The target is a cell wall hydrolase SleB domain-containing protein.

Target sequence: MLIQGAILCLAMNIYHEARGEPVKGQIAVGTVTMNRANWDVKEICPVVYAPKQFSWTSLHKHPHRHPPQHDKSWQRAQRLAQWIVEGKLADVTKGATFFHAHSARPAWRHAFQRTVVIGNHVFYASR

Starting nanobody, numbered sequentially along the chain: QVQLQESGGGLVQAGSSLRLACAATGSTFNINAMGWYRQAPGKQRGMVAIITYTGNTGYADSVKGRFTISRDNAKNTVYLQMNSLKPEDTATYYCHAEDVLGSIRSSPEYNYWGQGTQVTVSS

A model of the two together, with the target as the first chain:
Amino acid sequence: MLIQGAILCLAMNIYHEARGEPVKGQIAVGTVTMNRANWDVKEICPVVYAPKQFSWTSLHKHPHRHPPQHDKSWQRAQRLAQWIVEGKLADVTKGATFFHAHSARPAWRHAFQRTVVIGNHVFYASR
Amino acid sequence: QVQLQESGGGLVQAGSSLRLACAATGSTFNINAMGWYRQAPGKQRGMVAIITYTGNTGYADSVKGRFTISRDNAKNTVYLQMNSLKPEDTATYYCHAEDVLGSIRSSPEYNYWGQGTQVTVSS
Repeated sequence: MLIQGAILCLAMNIYHEARGEPVKGQIAVGTVTMNRANWDVKEICPVVYAPKQFSWTSLHKHPHRHPPQHDKSWQRAQRLAQWIVEGKLADVTKGATFFHAHSARPAWRHAFQRTVVIGNHVFYASR
Repeated sequence: QVQLQESGGGLVQAGSSLRLACAATGSTFNINAMGWYRQAPGKQRGMVAIITYTGNTGYADSVKGRFTISRDNAKNTVYLQMNSLKPEDTATYYCHAEDVLGSIRSSPEYNYWGQGTQVTVSS
């Protein structure tokens, strides 16, 4: 029960942040989330829903409501989230804990080391 | 609706030090990133220093080793200690705050700017 709830929180973040990205980019967002949670299952939901951490959670009227089960992107997000939590997928981000869309220029990027670009996202880790 | 109040600018001789301060008010959450940008006449505004809520810092190459950024999270206040000032450091210095850390799909709505404080370094 606890691990299934955590998998769903991770899948929600993948879905909202990366559902239009290539699969590698969706894995990358999921892995960033796990890196912030320090790979502790208990911390996944708090990390995803913490204020101001992922803007989609503030912009949506019902941020805890799951997409429809027939949504292909939602199905994929859940599958990827399961594999990530189980440790079956490599960290393609080189330990990243932050990312932004290529079109964004957040000031915090100057305080971190850029690691990789995957799809439309730029990934960053601590120096 | 974050408001930024700058202080500490002025006119100094080359080799002197100044300390800028900027207090952020109006947010119910911790300000995730704060920092300083500067703009000299005829130049584009450029990053000087940035510090995150957790203490990660970034500096422009031209100020590394001379400037130190710090913050007091309890007061949402950022400081810029500027040592060994040069005439090239002459600019309007703007406080900047970014209310969101993590993923950002669109950045403009979460950025706040101060009015600017003048730093003038005479030779």

Every structure and outcome here reflects how a prediction model sees the interface, and none comes from an experiment.

The first trial is D99Y, in the binder's CDR3, and its predicted affinity comes out behind that of the starting design. D99 forms a salt bridge with target K52, whereas the tyrosine only grazes that lysine. The ring apparently offers little to make up for the lost charge pair.

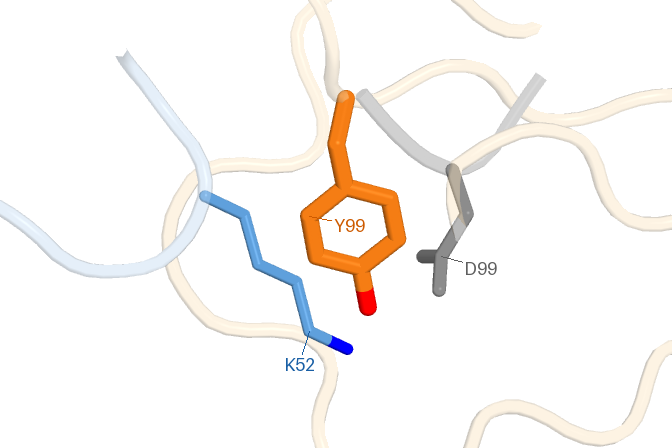
D99Y beside target K52, with the old side chain gray, the new one orange and the target blue. Each close-up shows one of several predicted models, with close polar atoms joined by dashes; the discussion ignores those that don't recur across predictions.

Once E98L and L101S are introduced into CDR3, the nanobody is predicted to be a much weaker binder. Binder E98 lies against target P106 and A107 and hydrogen-bonds to the backbone of A107 and W108, which leucine cannot do. Binder L101 pairs its backbone with target K52 and rests on F98 and W108, a greasy contact that serine is poorly suited to keep. The variant has no reliable placement, and the two effects cannot be separated.

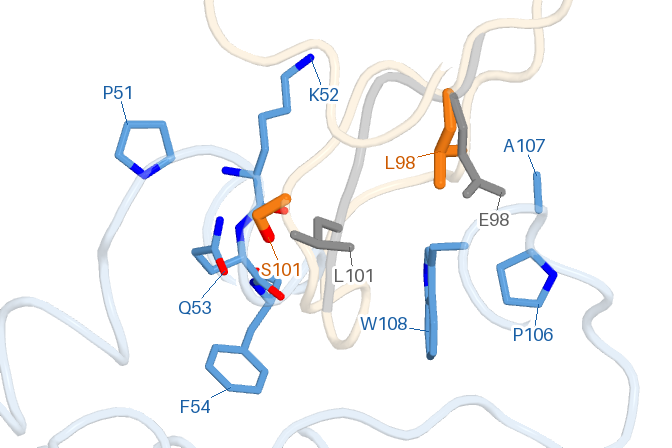
L101S and E98L laid onto the earlier pose, with target P51 to F54 and P106 to W108.

For N32A in CDR1 with I50M in CDR2, the model reports severely impaired binding. Binder N32 only brushes target K52 and Q53, while I50 sits against A107 and H110 in a target helix. A flexible methionine may fit there less well than a branched isoleucine, but the pose is uncertain and either replacement could be responsible.

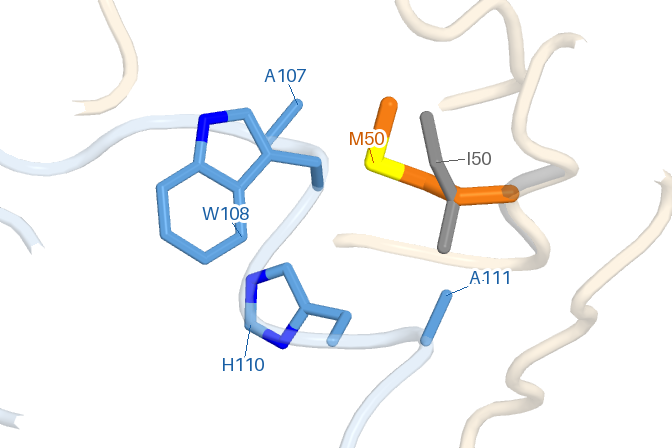
I50M laid onto the earlier pose, near target A107, W108, H110 and A111.

Pairing E98L with S103G greatly reduces predicted target engagement. The glutamate's hydrogen bonds are again sacrificed, and so is the side chain of binder S103, which hydrogen-bonds to target E17 and lies against F99. No dependable pose emerges, and glycine's share of the damage is unknown.

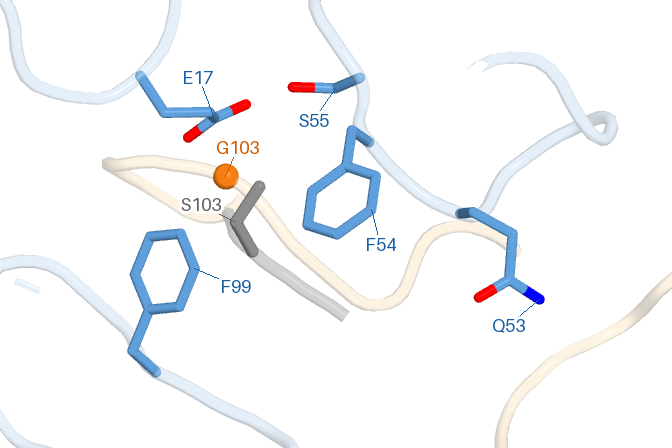
S103G with target E17, Q53, F54, S55 and F99.

The form carrying E98D and S103K is expected to grip the target far less tightly. Aspartate keeps the charge but is a methylene shorter, so it may fall short of the target backbone. Lysine could in principle pair with target E17, but needs much more room than serine. With the binder's position unresolved, both ideas remain conjecture.

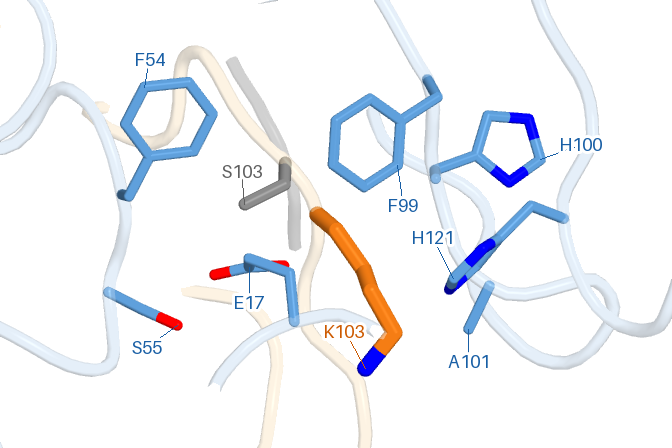
S103K among target E17, F54, S55, F99, H100, A101 and H121.

E98Y alone gives weaker computed binding. The tyrosine rests against target P106 and W108, but the hydrogen bonds to the backbone of A107 and W108 are gone. Those residues begin a helix, where exposed amide groups welcome a carboxylate, and aromatic packing seems an incomplete substitute.

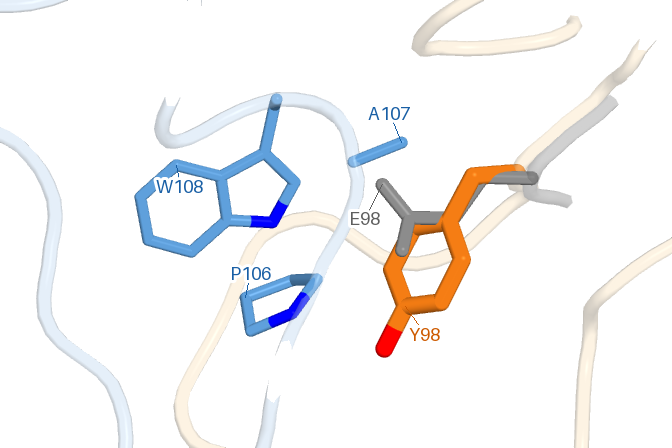
E98Y against target P106, A107 and W108.

The predicted affinity of S103R falls behind the running best. The serine's contacts with target E17 and F99 give way to a complex the model cannot place with confidence. A nearby glutamate is evidently not enough to make a long, positive side chain useful here, perhaps for lack of space.

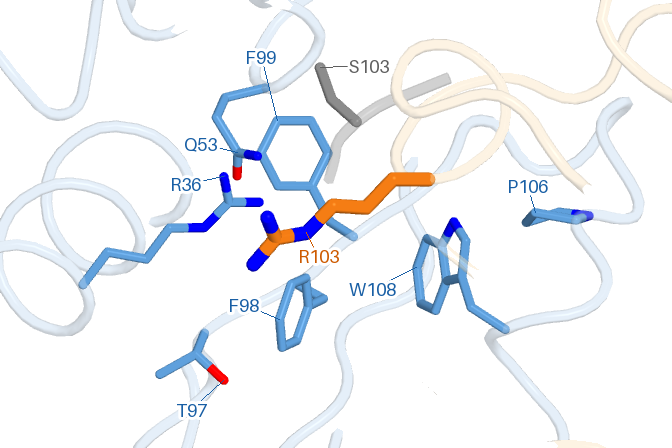
S103R laid onto the earlier pose, with target R36, Q53, T97, F98, F99, P106 and W108.

With N56G and T57I in CDR2, the nanobody becomes a weaker binder in the prediction. Binder N56 leans on target F112, whereas glycine only skims A111 and F112. Binder T57 makes glancing contacts, and I57 gains a backbone hydrogen bond to target R127, but elsewhere binder F29 loses its packing on target P51. The lost packing may outweigh the new bond.

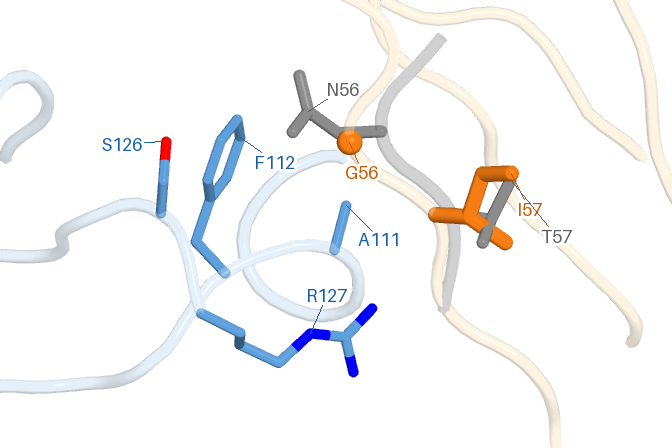
T57I and N56G near target A111, F112, S126 and R127.

The model's verdict on I50E is badly impaired binding. The isoleucine covers target A107 and H110, and the glutamate variant finds no convincing pose. The likely lesson is that this face of the helix prefers a hydrophobic partner to a charge that would have to shed its water.

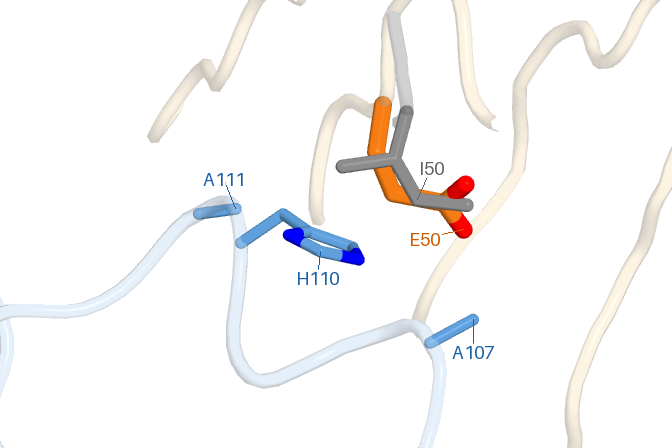
I50E beside target A107, H110 and A111.

N56S together with G58H sharply lowers predicted engagement. Serine shortens the side chain that meets target F112, and histidine adds a ring where binder G58 passes lightly over target H110, A111 and R127. Lost packing and crowding are both plausible, but there is no trustworthy pose to decide between them.

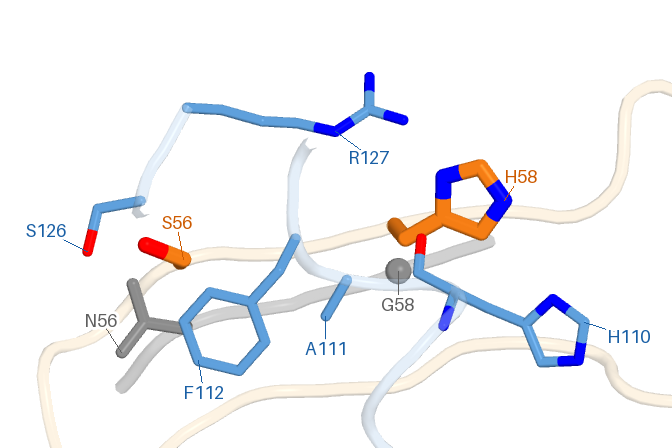
G58H and N56S with target H110, A111, F112, S126 and R127.

The binder with R105G and Y110N in CDR3 is modelled as gripping less tightly. Its R105 makes only light contacts, around target H16 to A18 and A101, S103 and A104, and the glycine likewise just grazes E17 and F99 to A101. Binder Y110 brushes target L59, the asparagine has no persistent partner, and binder F29 again loses its packing on target P51. These marginal contacts do not clearly explain the decline.

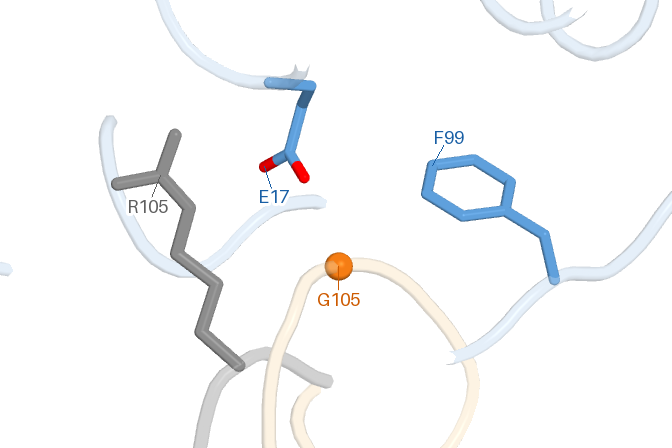
R105G near target E17 and F99, with the old binder laid onto the new pose.

Computed binding for N56I is much weaker. Isoleucine might seem a natural neighbor for target F112, yet the asparagine's contact is replaced by no reliable pose at all. Hydrophobicity alone does not seem to suffice, and the asparagine's shape or polar amide may matter.

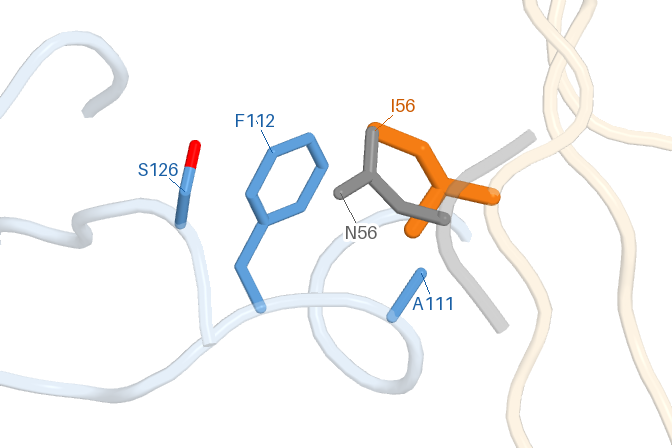
N56I beside target A111, F112 and S126.

In predicted affinity, E98M comes out far behind the running best, and its placement is uncertain. Methionine has roughly the reach of glutamate but cannot reproduce its hydrogen bonds to the backbone of target A107 and W108. Taken with the other variants at binder position 98, this suggests a need for a carboxylate, probably at glutamate's full length.

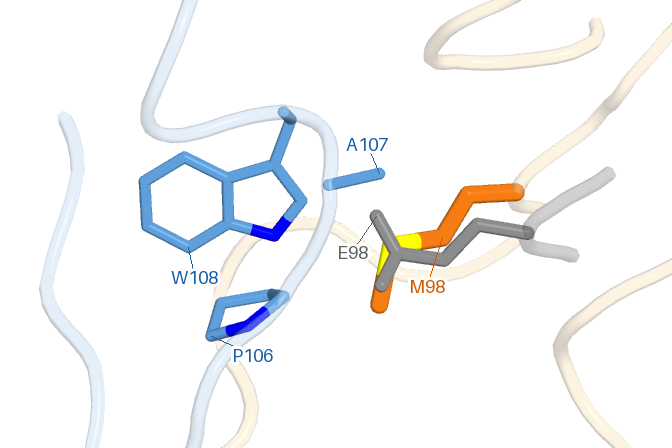
E98M with target P106, A107 and W108.

Introducing I50P and I104E makes for a much weaker predicted binder. Proline may distort the strand that presents binder position 50 to target A107 and H110. Glutamate puts a charge where binder I104 rests on target P106 and pairs its backbone with A101. Either could explain why the model settles on no clear pose.

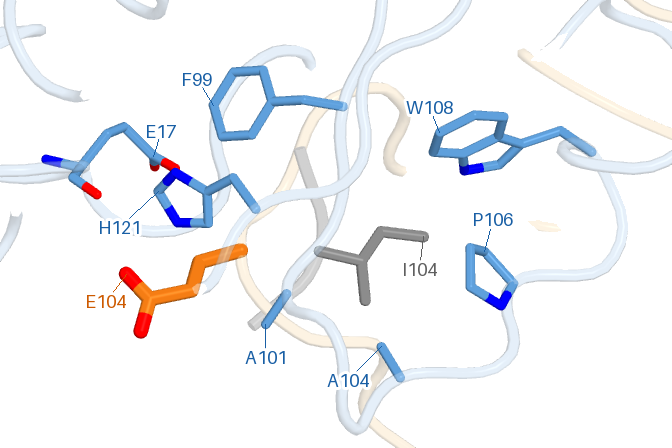
I104E among target E17, F99, A101, A104, P106, W108 and H121.

For T52V in CDR2, the model indicates improved binding. The threonine touches target F112, while valine contacts both F112 and W108. Exchanging a hydroxyl for a methyl keeps the shape and probably suits these aromatic neighbors better. Nearby, binder Y53 gains a hydrogen bond to target Q53, and binder N56 gains one to target S126. T52V is carried forward as the running best.

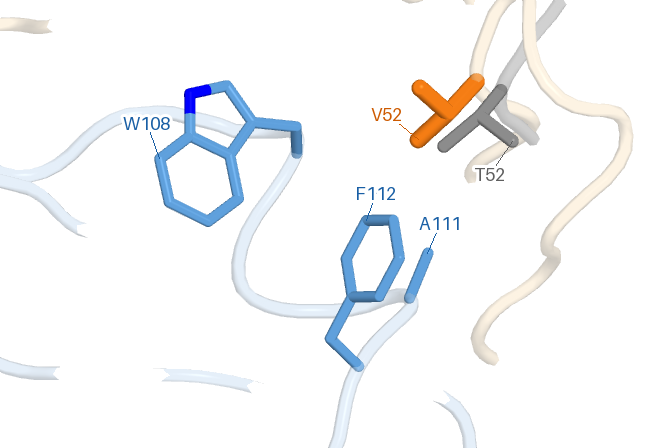
T52V with target W108, A111 and F112.

Adding F29S in CDR1 and G102S in CDR3 greatly improves predicted engagement over the running best. Binder S29 gives up the phenylalanine's packing on target P51 but keeps the backbone hydrogen bond to K52. Binder S102 lies against target P106, where glycine had no lasting contact. Binder Y53, V100 and S103 also gain packing on target F98, K52 and H100, respectively, while binder I31 loses a backbone hydrogen bond to K52. The loops seem to settle differently, though neither replacement can be credited alone. Both join T52V in the running best.

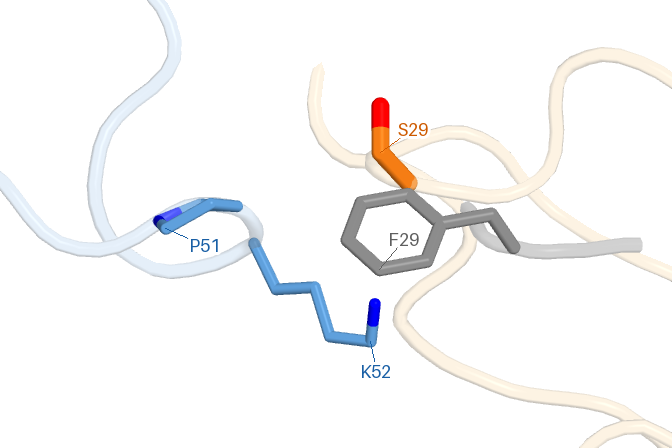
F29S beside target P51 and K52.

The S103W form of this design is predicted to hold the target far less tightly. In the running best, binder S103 rests on target H100, pairs its backbone with A101 and hydrogen-bonds to W108. Tryptophan trades all of this for packing on target F98, P106 and W108. Its bulk probably pushes the loop off the target strand, in keeping with the poor showing of other large residues here.

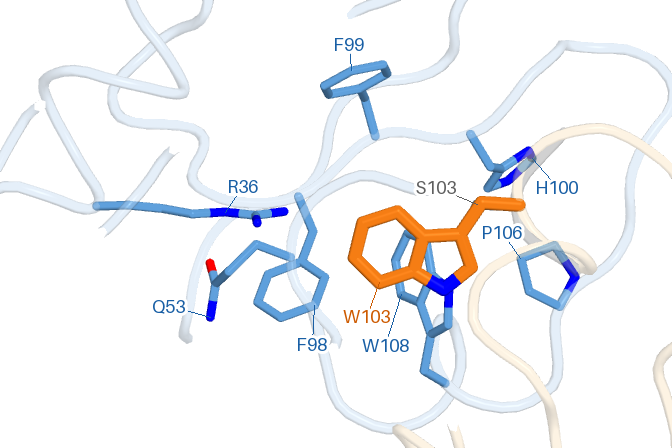
S103W among target R36, Q53, F98, F99, H100, P106 and W108.

The best design overall carries F29S, T52V and G102S. It has a confidently modelled interface and is predicted to bind far better than the starting nanobody.

Final sequence: QVQLQESGGGLVQAGSSLRLACAATGSTSNINAMGWYRQAPGKQRGMVAIIVYTGNTGYADSVKGRFTISRDNAKNTVYLQMNSLKPEDTATYYCHAEDVLSSIRSSPEYNYWGQGTQVTVSS

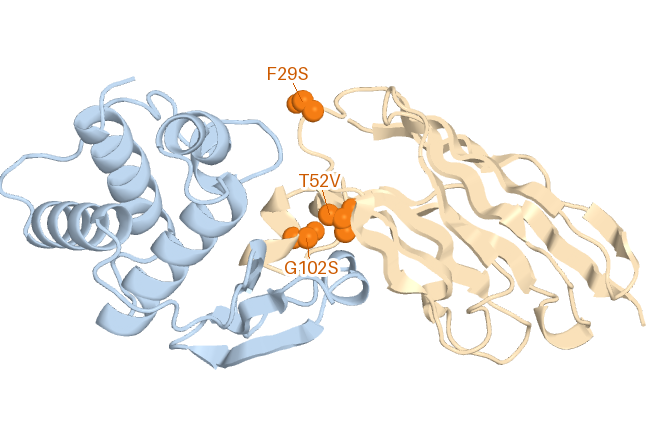
The final complex, with the target pale blue, the binder pale orange and the side chains that differ from the start as orange spheres.

Against this target, the predictions favor a binder that satisfies exposed backbone and covers the neighboring aromatic surface with compact side chains. Binder position 98 calls for glutamate, bonding to the backbone of target A107 and W108. Position 103 is best left as serine, close against target H100, A101 and W108. In CDR2, I50 supplies a branched hydrophobe for target A107 and H110, V52 supplies another for target F98, W108 and F112, and N56 combines packing on F112 with a hydrogen bond to target S126.

The target loop around K52 and Q53 is held by binder S29, N32, Y53 and V100. Aspartate is preferred to tyrosine at binder position 99, at least in the starting design, and the serines at 29 and 102 are favored as a pair. The predictions argue against removing the carboxylate at binder position 98, adding bulk at 103, putting a negative charge at 50, or replacing the asparagine at 56 with a hydrophobe.